# Designing a minibinder against a cyanobacterial tetratricopeptide repeat protein

A histidine sits among tyrosines, leucines and an isoleucine on the helical surface of this target, a tetratricopeptide repeat protein from Cyanophyceae, or possibly one domain of it. All structures and outcomes described here are computed, and none comes from an experiment.

Target sequence: TSSLAIAREIKDRKGEGNALGGLGLAYYSLGEYTKAIEYHTSSLAIAREIKDRYGEGASLGNLGLAYYSLGDYTKAIEYHTSSLAIAREIKDRNGEGASLGSLGLAYYSLGEYTKAIEYHTSSLAIAREIKDR

Starting binder, 92 residues: MTEKEAIEQLKTILALAKENPEEFWEELAEDFGGDDEFVLPSEFLAYLAILNGNELPEQLASIFKKIFPKADKKLSKKDVEKAIKKIQKELQ

This is the structural model for those sequences.
């Protein structure tokens, strides 16, 4: 009925979001950062639409990376901060570490070395925790 | 801790790193290195500050701005060894 139809549409939308994210990653690898941003923005919109918090965090992190590569460190920090908040919410320790490391790099690029060290120190603590398994 | 005290502590750390370059690199790369075994200047700076009791002397920050203006430059083992010598030379 309508509940089953809605569930099927969400599954299709998640697949579409994943495909768009894959294209964003491909264009990022080719150095086409503006196109990567376009595709990751579309993937983010779908993740929010279907309430896919993991996908939302991943899309935000990938947007942060693309803006960093364009030299827009302020936007990179904005997106990585949002991705970090989601990683903490869903207890994604790998995502948390990656977001913290990316924030360290972005703050270093702005010349804010004390903040860069704080974020890298936090990222290192998580990396060591993960390796402690 | 004063700037002068933090610099003197850092000089000792750098001397030990120069004396034991393999051990220094292996620990740095294990903490921050990826599959390629390269580190970024921001990671190298963070590692030095951690070893320095979480103290970042202003002089070290100035040296890093001078020798590593590009944050995404991948530093090999040899790059780090050369940087240690250059940082030692710049410190007074």
């Amino acid at each position: 009925t309508s509940s089953l139809a809605i569930a099927r549409e969400i599954k299709d939308r998640k697949g579409e979001g994943n495909a768009l994210g894959g294209l964003g990653l491909a264009y990022y690898s080719l150095g086409e950062y503006t196109k990567a941003i376009e595709y990751h923005t579309s993937s983010l919109a779908i993740a929010r639409e279907i309430k896919d918090r993991y996908g939302e965090g991943a899309s935000l992190g990938n947007l942060g990376l693309a803006y960093y590569s364009l030299g827009d460190y302020t936007k990179a920090i904005e997106y990585h901060t949002s991705s970090l908040a989601i990683a903490r919410e869903i207890k994604d320790r790998n995502g948390e570490g990656a977001s913290l490391g990316s924030l360290g790099l972005a703050y270093y690029s702005l010349g804010e070395y004390t903040k860069a060290i704080e974020y890298h120190t936090s990222s290192l603590a998580i990396a060591r925790e993960i390796k402690d398994r | 801790m004063t700037e002068k005290e933090a610099i003197e502590q850092l000089k000792t750390i750098l001397a030990l790193a120069k004396e034991n370059p393999e051990e220094f690199w292996e620990e740095l790369a294990e903490d921050f290195g990826g599959d390629d075994e390269f580190v970024l200047p921001s990671e190298f700076l963070a590692y030095l500050a951690i070893l320095n009791g979480n103290e970042l002397p202003e002089q070290l920050a100035s040296i890093f701005k001078k020798i590593f203006p590009k944050a995404d430059k991948k530093l090999s083992k040899k790059d780090v060894e050369k940087a240690i010598k250059k940082i030692q030379k710049e410190l007074q």

In the starting model, binder helix 3 lies across target Y108, Y113, I117 and H120. Helix 2 reaches target L124, R128 and K131, while helix 4 and the following loop meet target Y113, Y108 and S109.

Each trial makes several substitutions in the template, the best design so far, and is compared with it. Because the substitutions come together, their individual roles can only be inferred. Residues belong to the binder unless marked as the target's.

## Helix 3 and its neighbours

Trial 1. What happens with E30→P in helix 2, and S42→N and E43→N in helix 3?

Prediction: The modelled interaction gets much weaker, and the binder cannot be placed reliably. In the template, E30 makes a backbone hydrogen bond to target K131, S42 hydrogen-bonds to target H120, and E43 grazes that histidine. Proline may distort helix 2, and asparagine may not fit where serine does.

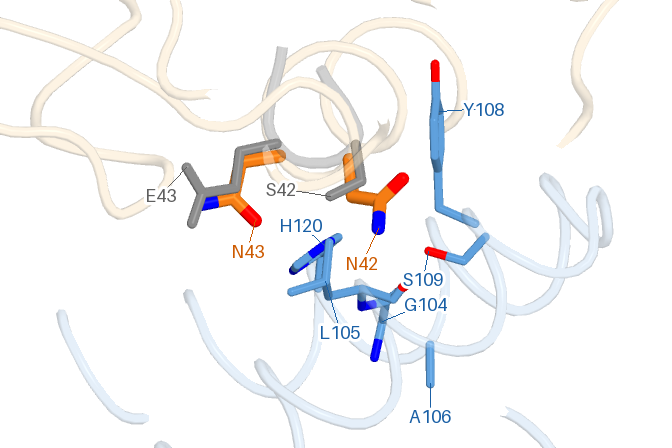
S42→N and E43→N overlaid on the template's pose near target Y108 and H120, with old side chains gray, new ones orange and target residues blue. Each close-up shows one of several predicted models, with close polar atoms joined by dashes; the discussion ignores those that don't recur across predictions.

Trial 2. How does the binder fare with A49→E, A61→R and F64→Y?

Prediction: The calculation strongly disfavors the set and yields no dependable complex. The original residues rest against target I117, Y113 and Y108, respectively. A glutamate beside isoleucine could be costly, since charged groups prefer water to a nonpolar neighbour.

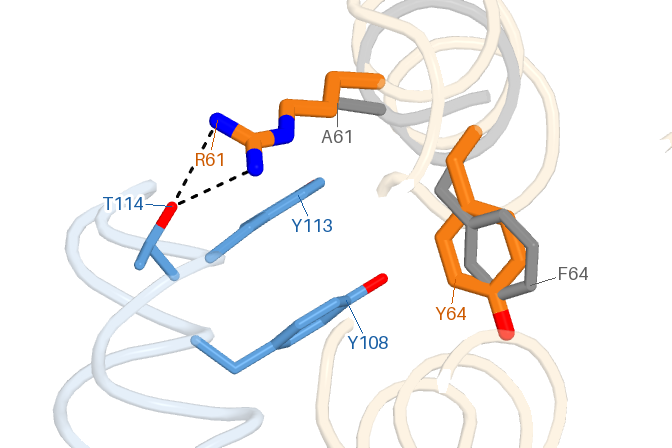
A61→R and F64→Y beside target Y108, Y113 and T114.

Trial 3. What follows from F32→Y, I50→V and L56→V?

Prediction: The modelled interaction is far weaker, with the binding position unresolved. In the template, F32 covers target L124, I50 meets target T121, and L56 spans target Y113 and I117. Shortening both aliphatic side chains may leave gaps, while tyrosine brings a hydroxyl to a nonpolar contact.

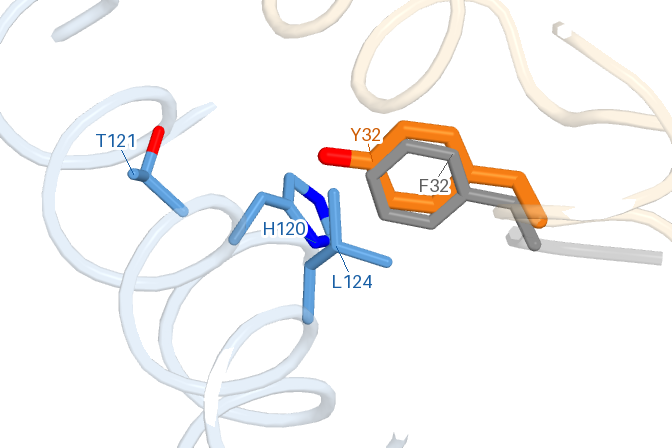
F32→Y near target H120, T121 and L124.

Trial 4. What if L56→V is combined with F32→W and F64→A?

Prediction: This combination is heavily disfavored by the calculation. W32 reaches target H120 as well as L124, but V56 keeps only target I117, and A64 merely brushes the target Y108 that phenylalanine lay against. L45 also loses target Y113. Thinner coverage of the tyrosines may outweigh the gains.

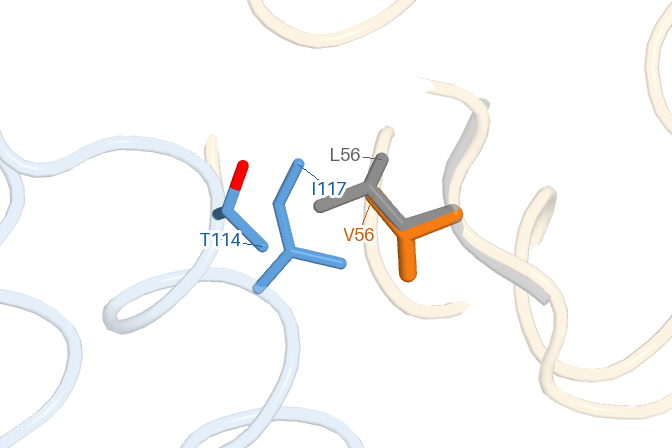
L56→V near target T114 and I117, with the old binder overlaid on the new pose.

Trial 5. Do E43→H, I50→D, L56→W and D72→F change the picture?

Prediction: The modelled interaction weakens sharply, and no trustworthy pose emerges. Aspartate puts a charge where I50 meets target T121, and tryptophan may crowd the space L56 fills beside target I117. E43 and D72 have only marginal contacts to lose.

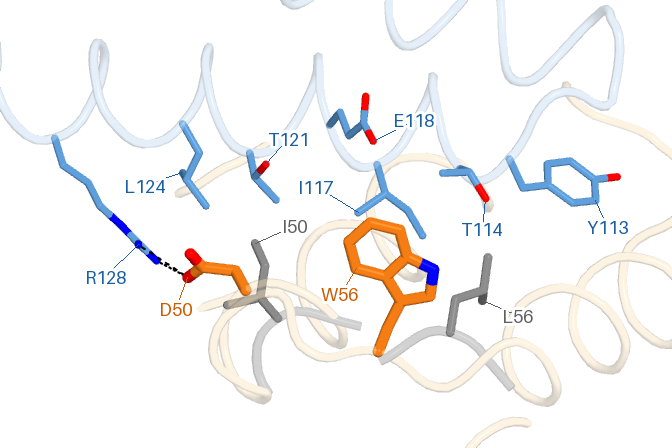
L56→W and I50→D facing target Y113, I117 and T121.

## Helix 4 and the loops

Trial 6. What is the effect of A61→F, F68→A and D72→M?

Prediction: The modelled interaction stays about level, so the template is kept. F61 extends from target Y113 to I117, and M72 settles against target Y68 and L105, but L56 loses target Y113 and I117. Gains and losses may cancel. A68 retains the hydrogen bond to target Y108, which comes from the backbone.

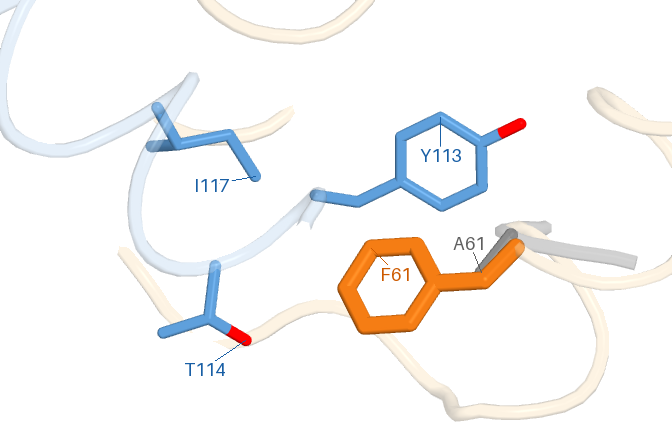
A61→F beside target Y113, T114 and I117.

Trial 7. How do L40→Q, A61→P and A71→P compare with the template?

Prediction: The modelled interaction gets stronger, and all three substitutions enter the template. Each position keeps its partners: target L105 for Q40, target Y113 for P61, and target Y108 and S109 for P71. E43 now leans on target H120 and D72 on target Y68 and L105, although L56 and K65 lose their packing with target Y113 and F68 loses its hydrogen bond. Proline restricts the backbone and sits well against aromatic rings, which may help here.

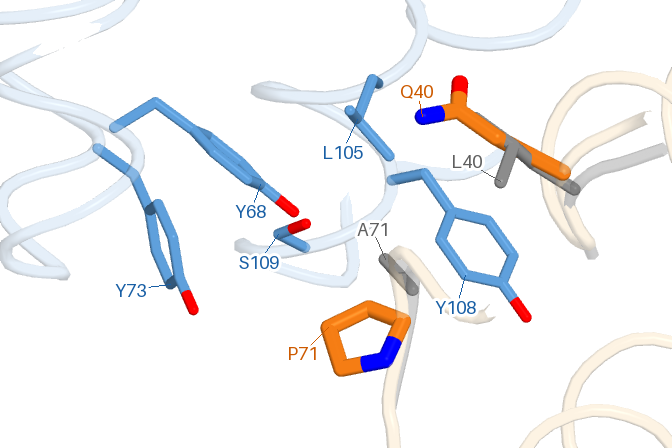
A71→P and L40→Q near target Y68, L105, Y108 and S109.

## Around target H120 and Y108

Trial 8. What do E30→W, S42→M and A46→N do to the new template?

Prediction: They are strongly disfavored by the calculation, which leaves the binder's placement uncertain. Tryptophan cannot form E30's salt bridge to target K131, nor can methionine replace serine's hydroxyl at target H120. Asparagine adds bulk and polarity where A46 fits against target I117 and H120.

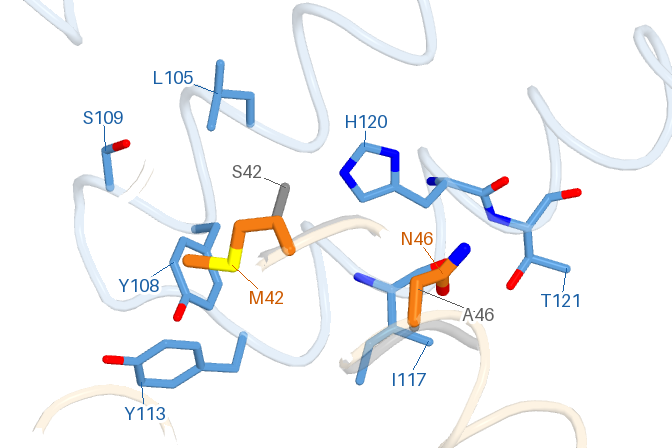
S42→M and A46→N overlaid on the template's pose near target Y108, I117 and H120.

Trial 9. What comes of Q40→K, S42→G, P61→V and K65→L?

Prediction: A much weaker modelled interaction results. K40 still meets target L105, and V61 and L65 both touch target Y113. G42, however, loses the hydrogen bond to target H120 and most of its contact with target Y108. Glycine also tends to destabilize helices, making it a plausible contributor.

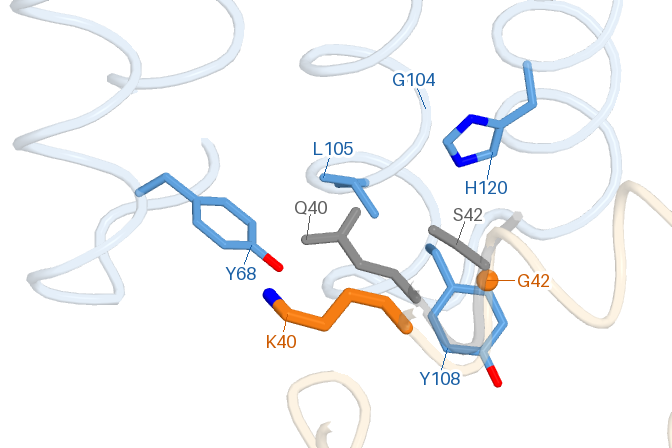
S42→G and Q40→K near target L105, Y108 and H120.

Trial 10. How are F32→Q, E43→T and P71→D received?

Prediction: The calculation disfavors them by a wide margin and settles on no reliable arrangement. In the template, F32 lies against target H120 and L124, E43 against target H120, and P71 against target Y108 and S109. Replacing both rings with polar groups probably sacrifices nonpolar contact at separate parts of the site.

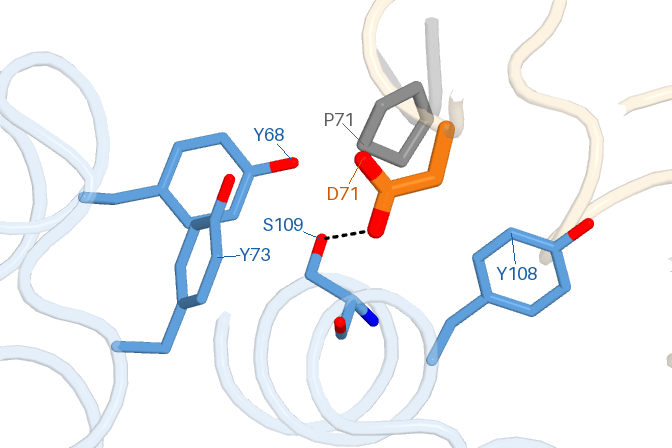
P71→D beside target Y73, Y108 and S109.

Trial 11. What results from E43→Q, A49→V, E55→K and E81→V?

Prediction: The set is favored by the calculation, and all four substitutions are carried forward. Q43 stays against target H120, now without a charge, and V49 offers target I117 a little more nonpolar surface. Neither K55 nor V81 makes lasting contact with the target. With the partners unchanged, contacts alone do not explain the gain.

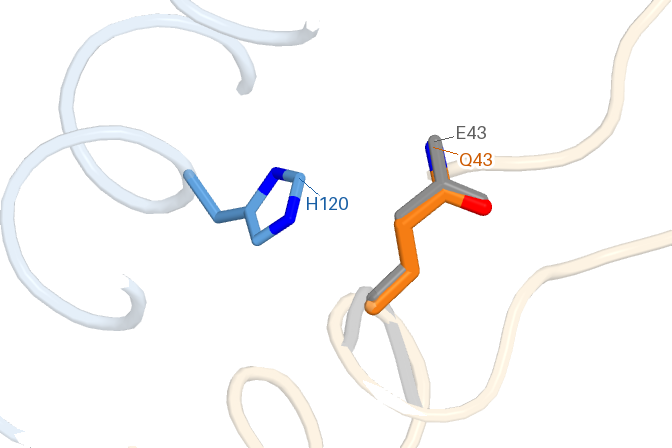
E43→Q next to target H120.

Trial 12. How does the template respond to D31→Q, S42→L, F64→W and P71→V?

Prediction: The modelled interaction becomes far weaker, and the binder shifts. L42 adds contacts with target G104 and A116, and W64 hydrogen-bonds to target Y108. But the hydrogen bond from position 42 to target H120 disappears, as does D31's salt bridge to target R128, and V71 lets go of target Y108. The added bulk apparently cannot replace these interactions.

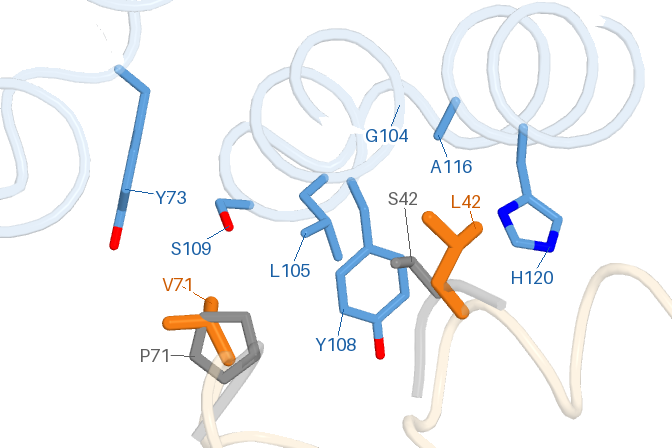
S42→L and P71→V near target Y108, S109, A116 and H120.

Trial 13. What about Q40→M, P41→F, S42→H and D72→Y?

Prediction: These are strongly disfavored by the calculation, with no credible pose. P41 and S42 sit against target Y108, and Q40 and D72 against target L105. Introducing several aromatic rings may overfill this region, even though histidine can in principle hydrogen-bond.

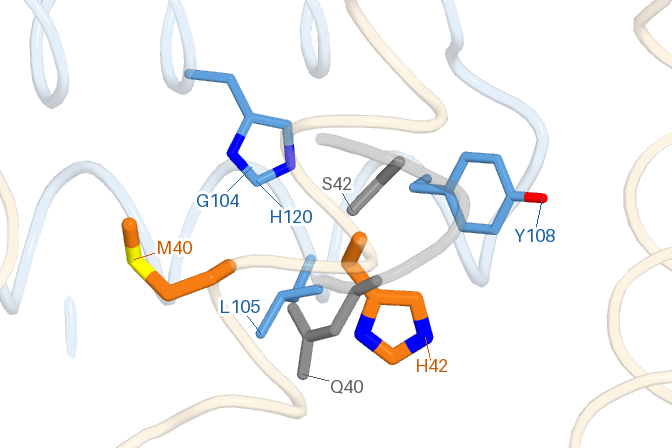
S42→H and Q40→M near target L105, Y108 and H120.

## Helix 2 and the contacts along target I117

Trial 14. Where do E30→Y, Q43→R and L45→F lead?

Prediction: The modelled interaction is essentially unchanged, and the template stays. The binder shifts, with Y30 hydrogen-bonding to target N94 and lying against target A127, I130 and K131. R43 adds target L124, and F45 adds target I117. D31 loses its salt bridge to target R128, but E27 forms one instead, which may compensate.

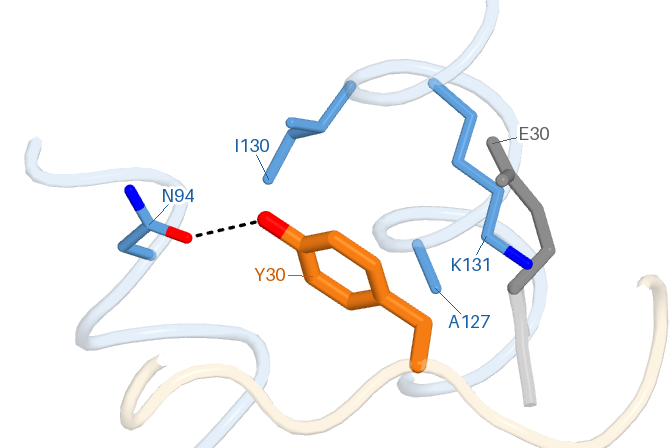
E30→Y near target N94, A127, I130 and K131, with the old binder overlaid on the new pose.

Trial 15. What is the outcome of D31→N, L45→G, I50→V and L56→I?

Prediction: The modelled interaction weakens greatly, leaving the pose in doubt. Asparagine lacks the charge D31 pairs with target R128, and glycine removes the side chain that spans target Y108 and Y113. Either could matter, as could reshaping L56 beside target I117.

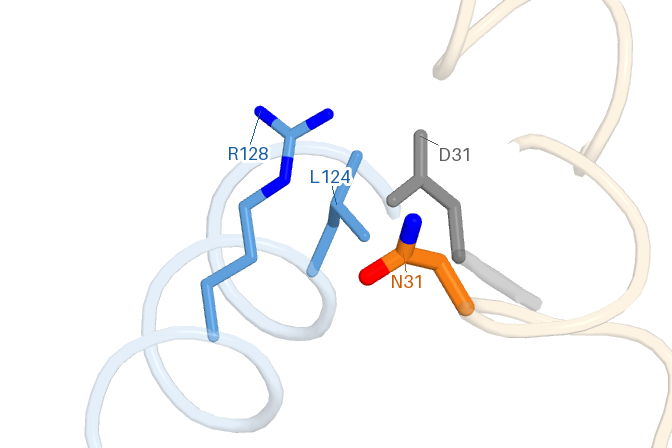
D31→N beside target L124 and R128.

Trial 16. How do P41→F, L56→A, K65→P and P71→T perform together?

Prediction: The calculation strongly disfavors the variant and cannot position it with confidence. Both prolines that touch target Y108 are gone, and alanine probably falls short of target I117. The new proline may also disrupt helix 4.

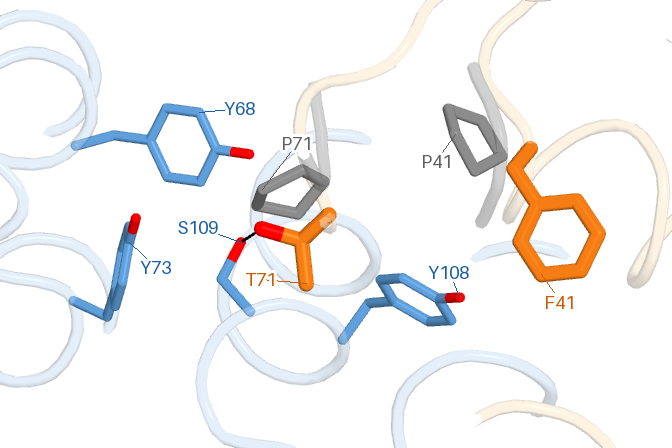
P71→T and P41→F near target Y73, Y108 and S109.

Trial 17. What do Q40→E, V49→L and L56→M bring?

Prediction: They make the modelled interaction much weaker. E40 gains a hydrogen bond to target Y68, and L49 and M56 both still touch target I117. Yet A46 loses target I117, F32 loses target H120, and D72 loses target L105. The longer side chains may prevent close seating.

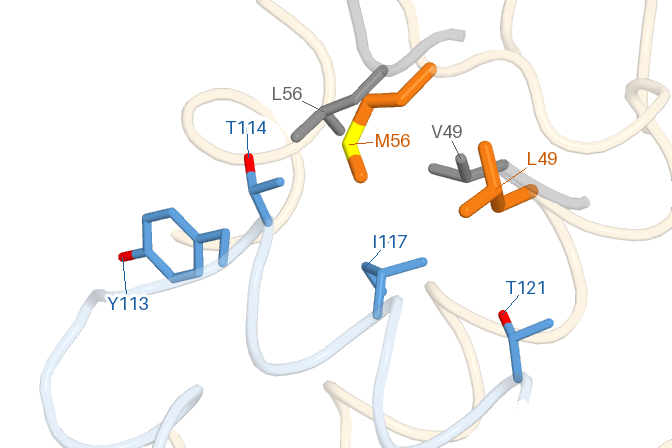
L56→M and V49→L near target Y113, I117 and T121.

Trial 18. What if V49→L comes with E30→S, F64→L and K65→E?

Prediction: This set is heavily disfavored by the calculation. S30 keeps the backbone hydrogen bond to target K131 but loses the salt bridge. L64, like F64, only skims target Y108, and E65 gains a hydrogen bond to target Y113. L49 touches target I117 while L56 loses it, again suggesting crowding.

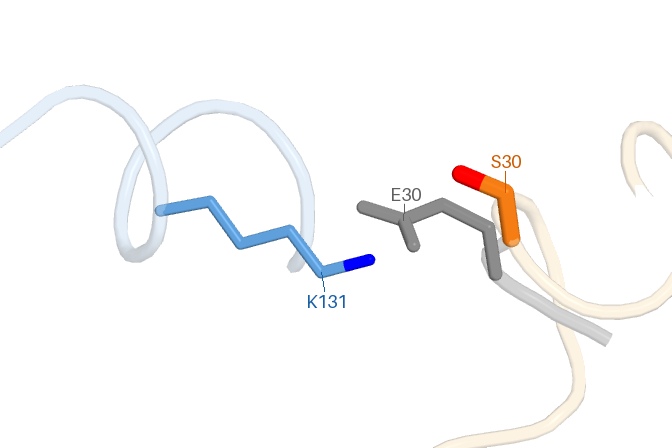
E30→S beside target K131.

## What the target wants from a binder

The best design comes from trial 11 and carries L40→Q, E43→Q, A49→V, E55→K, A61→P, A71→P and E81→V. The calculation favors it strongly over the start and models its interface with confidence.

Final sequence: MTEKEAIEQLKTILALAKENPEEFWEELAEDFGGDDEFVQPSQFLAYLVILNGNKLPEQLPSIFKKIFPKPDKKLSKKDVVKAIKKIQKELQ

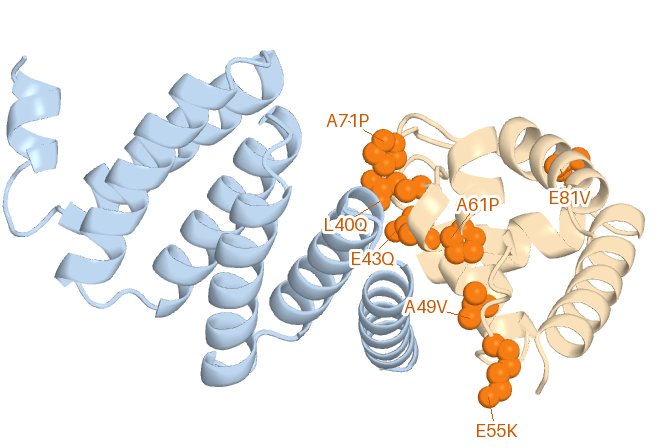
The final complex, with the target pale blue, the binder pale orange and side chains that differ from the start as orange spheres.

The predictions favor a closely fitting helix 3. Serine at 42 lies against target Y108 and hydrogen-bonds to target H120, and every variant replacing it is strongly disfavored, though always alongside other substitutions. Q43 also meets that histidine. Target I117 suits modest nonpolar side chains: alanine at 46, valine at 49 and leucine at 56.

Around target Y108 and Y113, the predictions favor prolines at 41, 61 and 71 and a large nonpolar residue at 45, with Q40 and D72 beside target L105. On helix 2, they favor phenylalanine at 32 against target L124 and acidic residues at 30 and 31 facing target K131 and R128, although a shifted arrangement with Y30 does about as well.

The calculations suggest avoiding extra bulk at 41 and 42, glycine in helix 3, leucine at 49, acidic residues at 49 or 50, and replacement of F32, L56 or F64. Here, added contacts are often not enough to strengthen the modelled interaction when established ones are lost.